The target was DNA-binding protein VF530.

Target sequence: MMTEEERIELQKNNPLHGLKMETMLQELVDFYGWDILDAAMRFNCFHTKPTIASSVKYLKKTDWAREKVENFYLYRFKRMPRASEEEYQLPPRARTFRHGLEPKEPMELTVESILKSQAKAASAHKARSSGQNKNRRRPRD

Starting minibinder sequence: QERLITLEEFEEVLEEASELFVDFDAARFRAEVARALRSGELDPGKLTERRVRIFMDRVFYPFDFPDQ

The predicted pose of the binder on its target:
Amino acid sequence: MMTEEERIELQKNNPLHGLKMETMLQELVDFYGWDILDAAMRFNCFHTKPTIASSVKYLKKTDWAREKVENFYLYRFKRMPRASEEEYQLPPRARTFRHGLEPKEPMELTVESILKSQAKAASAHKARSSGQNKNRRRPRD
Amino acid sequence: QERLITLEEFEEVLEEASELFVDFDAARFRAEVARALRSGELDPGKLTERRVRIFMDRVFYPFDFPDQ
Repeated sequence: MMTEEERIELQKNNPLHGLKMETMLQELVDFYGWDILDAAMRFNCFHTKPTIASSVKYLKKTDWAREKVENFYLYRFKRMPRASEEEYQLPPRARTFRHGLEPKEPMELTVESILKSQAKAASAHKARSSGQNKNRRRPRD
Repeated sequence: QERLITLEEFEEVLEEASELFVDFDAARFRAEVARALRSGELDPGKLTERRVRIFMDRVFYPFDFPDQ
């Protein structure tokens, strides 16, 4: 089992380590713009008259919203390796990364690509949740 | 060490979601949770608040998790 000292050292490899929320959000806005962030997360504070100041104020009060932005920063903006199921249960800032991992260039996104991805995910989830995809019955070979 | 979500806590999660998200549909989310519990997609013996929030993102806002 990892020691507390080892965990603290590996946590320093997390791109969120020491990153102020204002800076995190500014980086996301500079690269993606508010329209893309709105489409991706659908937060009222990104949709209606968004500013860094108003959004940061809301994110500081709302742990769930903050963690959703932090997950987006880690996995879309920095493209870090996917967390294990157990590690995903930790807050994003508490996660550890092995030495030598480098962040990758941000994922390129558009409002259209996000909407298509969300629609595809919703259809796959609905098919899985309803048990059967009746339109998927194949002819016999 | 997270504990199972209570009904009161579940209702608080839905209330928070309705304030946070532009287009949150609580009735549809309740239906999705009920269906997932019946199908076994959600395990009631492991249903913590965090797992409810992850499920909500998977159903409505799937973009924040990299493999889905």

All structures and all shifts in binding described here were computed, and none was checked by experiment.

The first variant changed the binder's arginine 35 to glutamate, arginine 51 to threonine, phenylalanine 63 to isoleucine and aspartate 64 to tyrosine. On the target, Arg35 had hydrogen-bonded to Ser129, Arg51 had grazed Gln89, Asp64 had paired with Lys68, and Phe63 had nestled among Ala40, Phe72, Arg76, Leu109, Ile114 and Ser117. The calculation strongly disfavored the set. Ile63 only brushed target Arg76, Tyr64 leaned on that arginine in place of the salt bridge, and positions 35 and 51 kept little or no contact. Emptying the largely hydrophobic pocket probably cost most, although that change was not isolated.

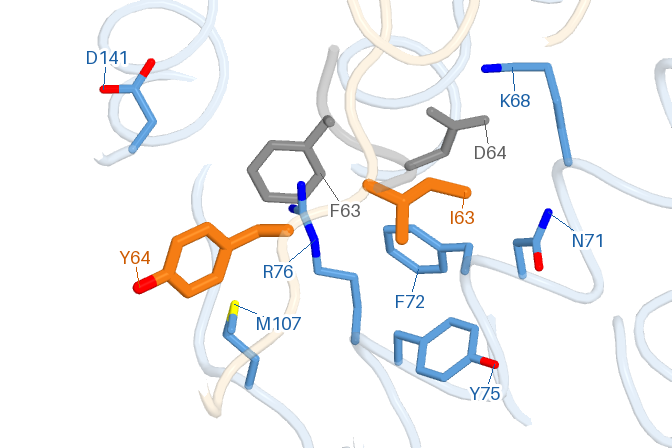
Phenylalanine 63 to isoleucine and aspartate 64 to tyrosine near target Lys68, Phe72 and Arg76, with old side chains gray, new ones orange and target residues blue. Throughout, dashed lines are the polar contacts of just the one model drawn; only those that persist from model to model count as bonds in the text.

Again from the starting design, glutamate 16 went to alanine, leucine 20 to methionine, aspartate 64 to asparagine and aspartate 67 to glycine. In the first helix, Glu16 had touched target Thr62 and Trp64, and Leu20 target Phe43, Tyr58 and Ala65; in the tail, Asp64 had paired with target Lys68 and Asp67 had skimmed Arg82. This variant outperformed the start in silico and became the incumbent. Met20 added target Trp64 to its contacts, while Ala16 hardly touched the target. Asn64 hydrogen-bonded to the backbone of target Ala40, the Gly67 backbone bonded to target Tyr88, and binder Arg53 gained a salt bridge to target Asp63. A flexible methionine and a more pliable tail may both have improved the fit.

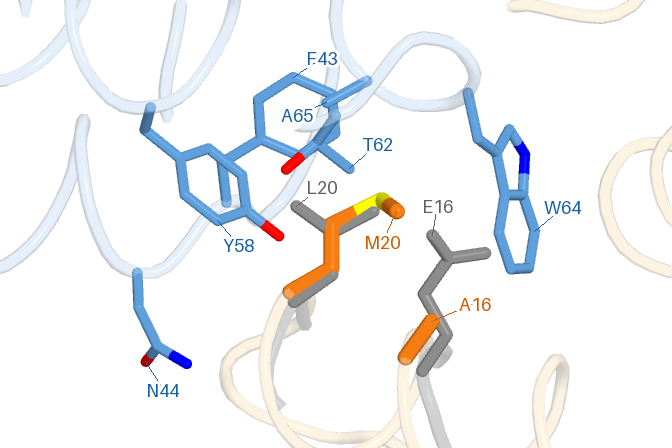
Leucine 20 to methionine and glutamate 16 to alanine, beside target Phe43, Tyr58 and Trp64.

In the binder's third helix, arginine 50 was changed to tyrosine, arginine 51 to phenylalanine, arginine 53 to histidine and methionine 56 to valine. Arg50 and Arg53 had formed salt bridges with target Glu67 and Asp63, Arg51 had touched target Gln89, and Arg53 and Met56 had flanked target Trp64. The combination was predicted to be severely damaging. No reliable placement of the binder emerged, so the loss of charge pairing is only a plausible explanation.

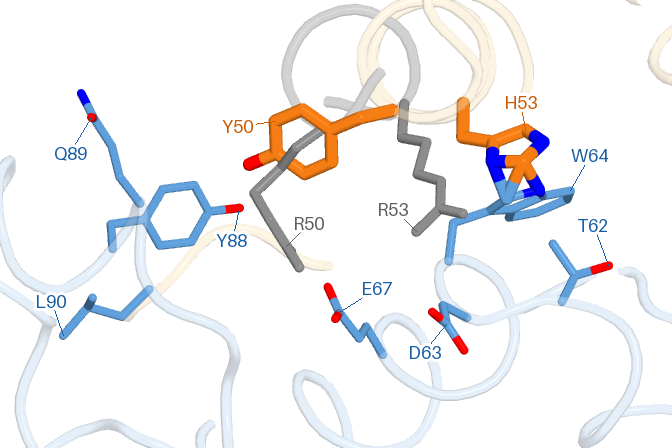
Arginine 50 to tyrosine and arginine 53 to histidine, with target Asp63, Trp64, Glu67 and Gln89.

Two loop replacements followed, phenylalanine 21 to glutamate and proline 66 to tyrosine. Phe21 had lain against target Arg42, Phe43, Trp64 and Lys68, and Pro66 against target Tyr75 and Tyr88. The pair badly underperformed the incumbent in silico. Glu21 retained target Phe43 and formed a salt bridge with Lys68, and Tyr66 shifted to target Asn71, but binder Val13 and Ala17 left target Trp64. The new charge pair apparently could not make up for the lost nonpolar packing.

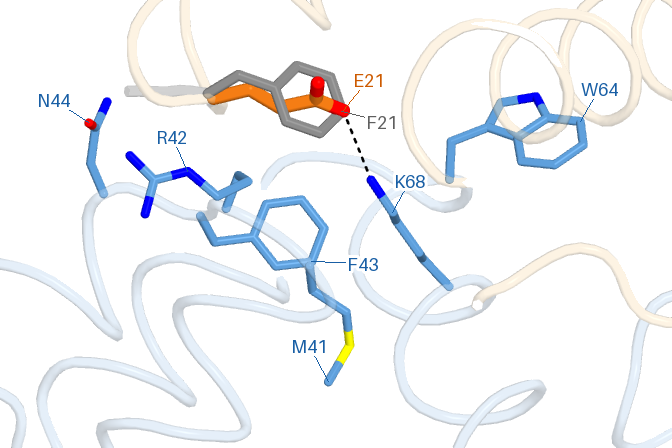
Phenylalanine 21 to glutamate, among target Arg42, Phe43, Trp64 and Lys68.

The next variant took lysine 46 to arginine and proline 66 to isoleucine. Lys46 had made no lasting target contact, whereas Pro66 had rested on target Tyr75 and Tyr88. The calculation favored this variant, and both replacements were carried forward. Arg46 stayed off the interface, while Ile66 packed against target Tyr75 and Arg76 and made a backbone hydrogen bond to Tyr88. That makes position 66 the likelier contributor, perhaps because isoleucine offers hydrophobic bulk without proline's backbone constraint, but it was not tested alone.

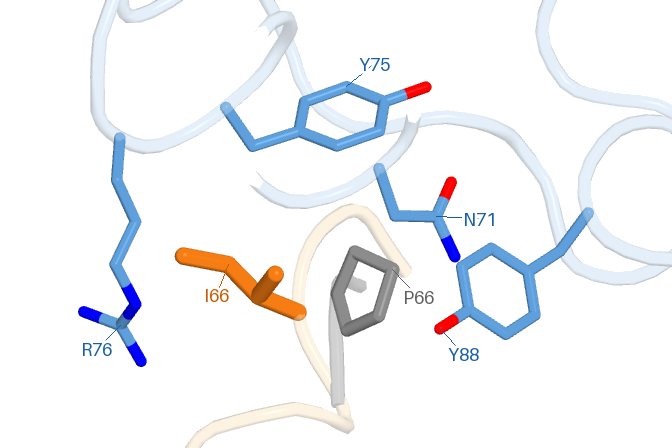
Proline 66 to isoleucine, next to target Tyr75, Arg76 and Tyr88.

Methionine 20 to valine was then combined with arginine 28 to leucine, arginine 53 to leucine and proline 62 to threonine. Met20 had occupied the aromatic patch around target Phe43, Arg53 had engaged target Asp63 and Trp64, Pro62 had touched target Gln118 and Ala121, and Arg28 had no regular partner. Binding was predicted to diminish sharply. Val20 no longer reached target Ala65, Leu53 kept Trp64 but lost the salt bridge, Thr62 lost Gln118, and Leu28 remained free. Several losses probably added up.

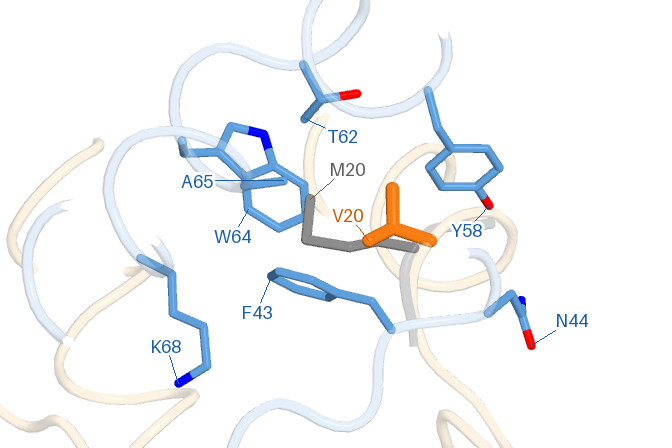
Methionine 20 to valine, facing target Phe43, Tyr58, Trp64 and Ala65.

Serine 39, in the binder's second helix and without a persistent target contact, was changed to threonine. The replacement was predicted to be tolerated, with no real difference, and the incumbent stayed. Thr39 also found no partner, as might be expected of a conservative change outside the interface.

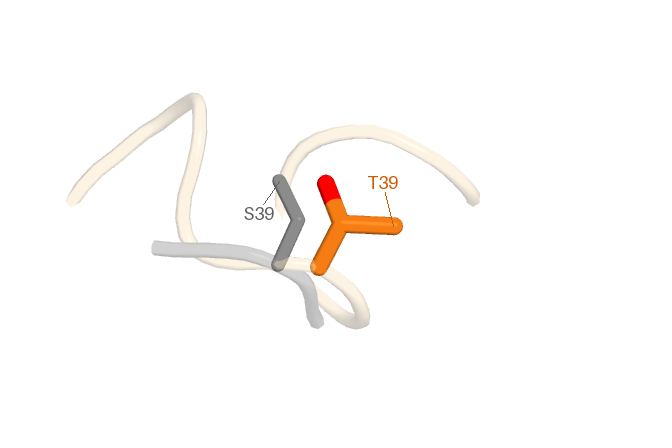
Serine 39 to threonine, with no target residue near enough to draw.

Alanine 17 to isoleucine came together with glutamate 32 to asparagine. Ala17 had sat against target Trp64, and Glu32 had hydrogen-bonded to target His125. This variant was heavily disfavored by the calculation, which gave no trustworthy pose. A branched side chain may not fit where a methyl group met the tryptophan, though shortening residue 32 could also have mattered.

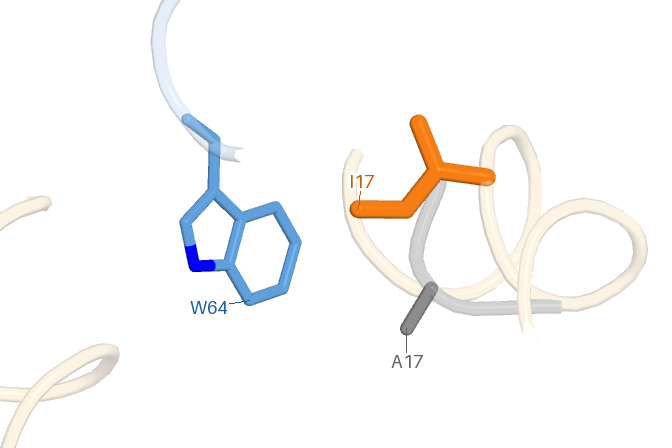
Alanine 17 to isoleucine beside target Trp64, with the variant laid onto the incumbent's pose.

One helical turn away, binder valine 13, another neighbor of target Trp64, was changed to tyrosine. The prediction was a large drop in binding. Tyr13 still touched the tryptophan, but binder Ala17 lost it, Met20 lost target Ala65, and the bridge from Arg53 to target Asp63 broke. The bigger ring seems to have pried its neighbors away from the target.

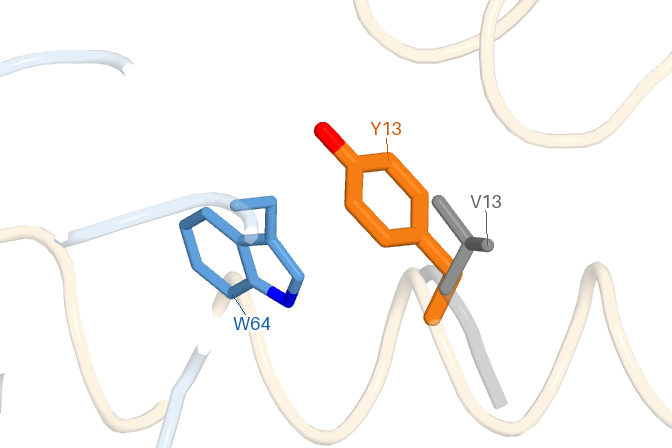
Valine 13 to tyrosine, against target Trp64.

Phenylalanine 60 to methionine altered a third-helix residue that had no stable contact with the target. It was predicted to be advantageous and gave the new incumbent. Met60 made no stable contact either, and binder Phe21 and Phe63 lost their contacts with target Trp64 and Gln118, respectively. The contacts do not explain this gain.

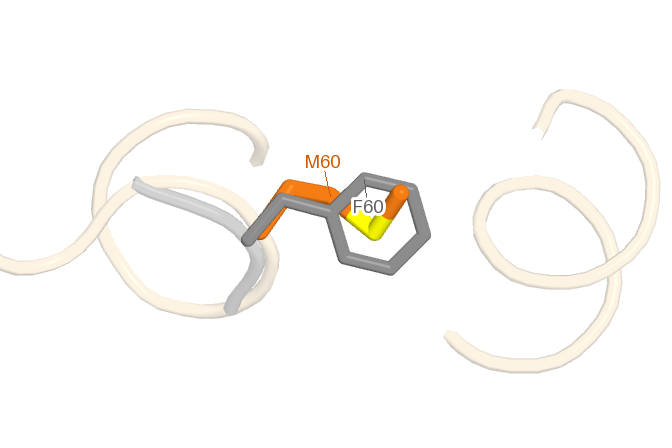
Phenylalanine 60 to methionine, with no target residue within drawing distance.

Another variant changed valine 22 to tryptophan and phenylalanine 63 to methionine. Val22 had bonded backbone to backbone with target Arg42 and touched Asn44 and His47, while Phe63 had filled the pocket by target Leu109 and Ile114. In silico, the variant underperformed by a wide margin. Trp22 kept the old contacts and added hydrogen bonds to target Asp38 and His47, but binder Phe21 lost its backbone bond to target Asn44. Met63 stayed in the pocket without reaching target Ser117. As with isoleucine earlier, the pocket may have missed the aromatic ring, or the tryptophan may have strained its loop.

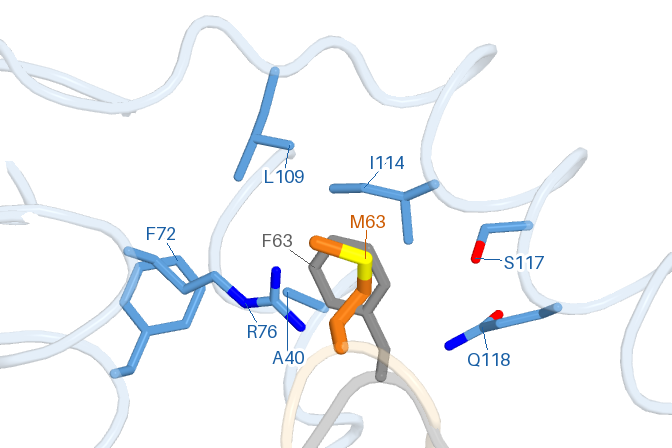
Phenylalanine 63 to methionine, among target Ala40, Arg76, Leu109, Ile114 and Ser117.

Glutamate 2 to tyrosine was paired with methionine 20 to leucine, the starting residue. Glu2 had only skimmed target Gln89; Met20 had contacted target Phe43, Tyr58, Trp64, Ala65 and Lys68. The calculation disfavored the pair. Tyr2 merely grazed target Leu90, and Leu20 held the same patch except for Lys68. This fits a preference for methionine's longer reach, although position 20 was never varied alone.

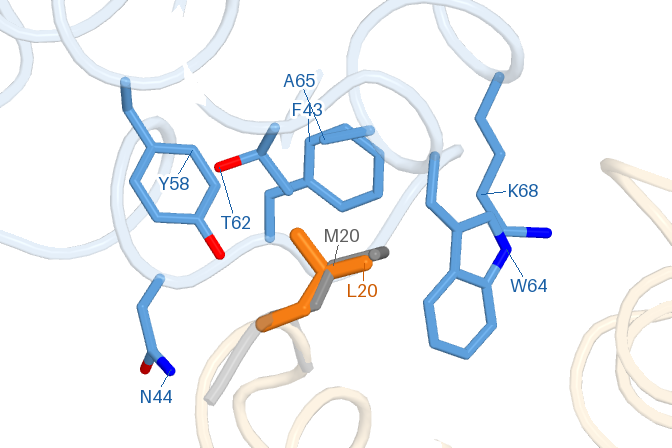
Methionine 20 to leucine, with target Phe43, Tyr58, Trp64 and Lys68.

Arginine 51, which had leaned on target Gln89, was next changed to leucine by itself. This was predicted to diminish binding. Leu51 had no lasting target contact, and binder Phe21 lost its bond to target Asn44 while Ile66 left target Arg76. A long polar side chain probably suits the target's glutamine better than a shorter, hydrophobic one.

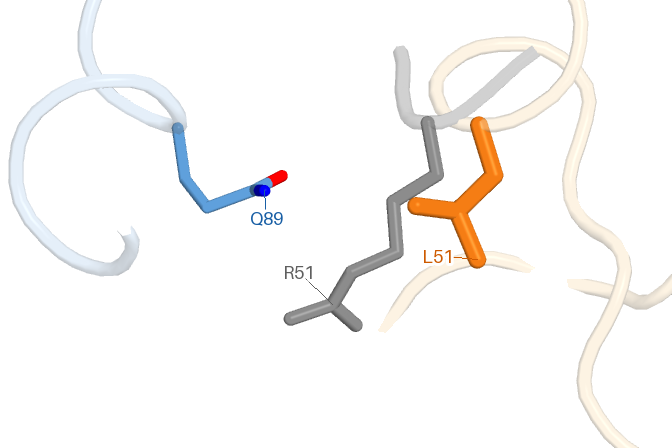
Arginine 51 to leucine, near target Gln89.

At the binder's C-terminus, glutamine 68 was changed to lysine. Gln68 had packed against target Glu85 and Tyr88. The variant underperformed the incumbent in silico. Lys68 formed no salt bridge with the glutamate and only brushed target Ala83, whose backbone bond to binder Gly67 disappeared. The end of the tail apparently depended more on packing than on opposite charge.

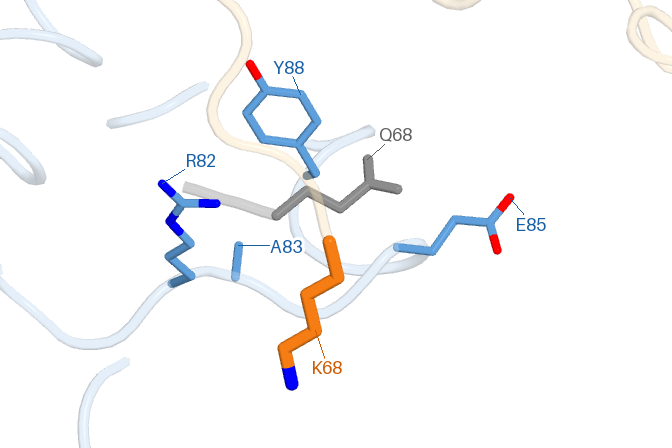
Glutamine 68 to lysine, alongside target Ala83, Glu85 and Tyr88.

Aspartate 23 to phenylalanine and asparagine 64 to valine were tried together. Asp23 had formed a salt bridge with target Arg42, and Asn64 had touched target Met41. The replacements were predicted to be highly damaging. Phe23 found no steady partner, Val64 moved to target Lys68, and binder Val59 came off target His125. Losing the salt bridge is a likely cause, though a branched residue may also have distorted the tail.

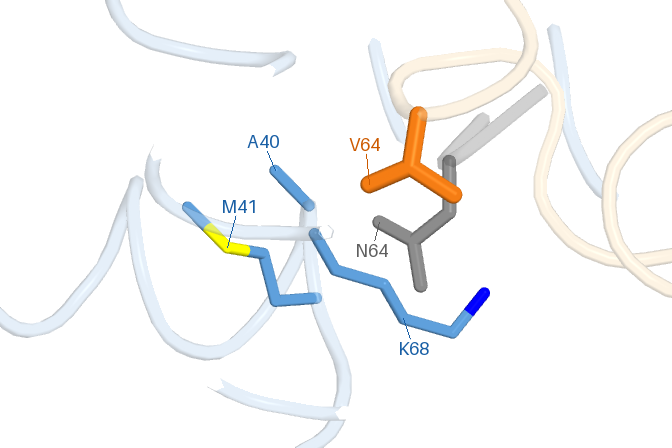
Asparagine 64 to valine, by target Ala40, Met41 and Lys68.

In the loop after the binder's first helix, phenylalanine 21 went to methionine and aspartate 23 to threonine. Phe21 had lain on target Arg42, Phe43 and Lys68, with Asp23 paired to that same arginine. The calculation strongly disfavored the result. Met21 exchanged target Lys68 for Trp64, Thr23 lost the salt bridge, and binder Met20 slipped off target Phe43. Every variant that removed the ring at 21 or the acid at 23 fared poorly, which suggests that both matter without separating their effects.

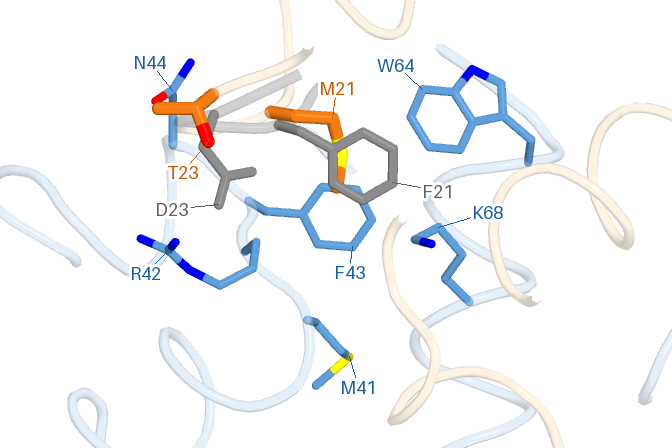
Phenylalanine 21 to methionine and aspartate 23 to threonine, with target Arg42, Phe43, Trp64 and Lys68.

Glutamine 68, still resting on target Glu85 and Tyr88, was also changed to methionine. The calculation was indifferent, and the incumbent kept its glutamine. Met68 preserved both contacts, suggesting that an uncharged side chain of similar length could serve where lysine had not.

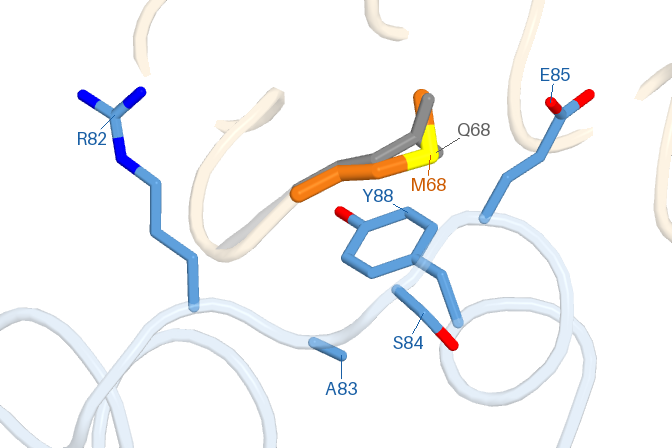
Glutamine 68 to methionine, against target Glu85 and Tyr88.

The best design overall was the incumbent that arose from phenylalanine 60 to methionine. It also carried Ala16, Met20, Arg46, Asn64, Ile66 and Gly67, and it far outperformed the start in silico, with a confidently predicted interface.

Final sequence: QERLITLEEFEEVLEAASEMFVDFDAARFRAEVARALRSGELDPGRLTERRVRIFMDRVMYPFNFIGQ

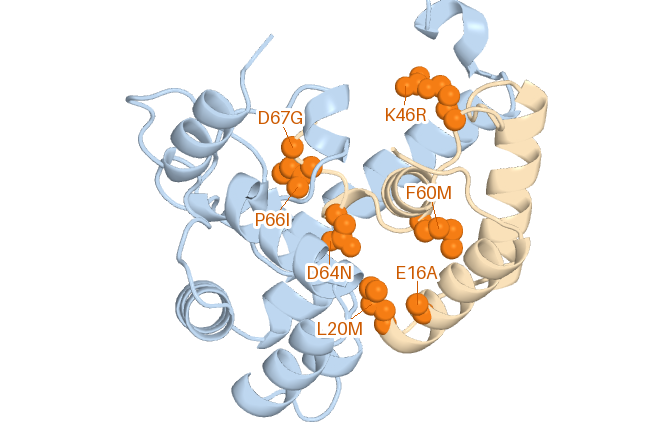
The whole final complex, with the target pale blue, the binder pale orange and side chains that differ from the start as orange spheres.

Taken together, the predictions favored a binder that covered two hydrophobic sites. Around target Phe43, Tyr58 and Trp64, they preferred small side chains at binder positions 13 and 17, methionine at 20 and phenylalanine at 21, with backbone hydrogen bonds to target Arg42 and Asn44. In the pocket lined by target Ala40, Arg76, Leu109 and Ile114, they preferred phenylalanine at 63. Salt bridges bordered these sites, running from binder Asp23, Arg50, Arg53 and Asp57 to target Arg42, Glu67, Asp63 and Lys68, respectively. Near target Tyr88 and Gln89, the favored binder had arginine at 51, isoleucine at 66, glycine at 67 and glutamine or methionine at 68, while methionine at 60 helped for no visible reason.

Many of these preferences rest on combined replacements, including the advice against removing the aromatic anchors or the salt bridges at 23, 50 and 53. The clearest things to avoid, each disfavored by the calculation on its own, were a bulky ring at 13, leucine at 51 and lysine at 68.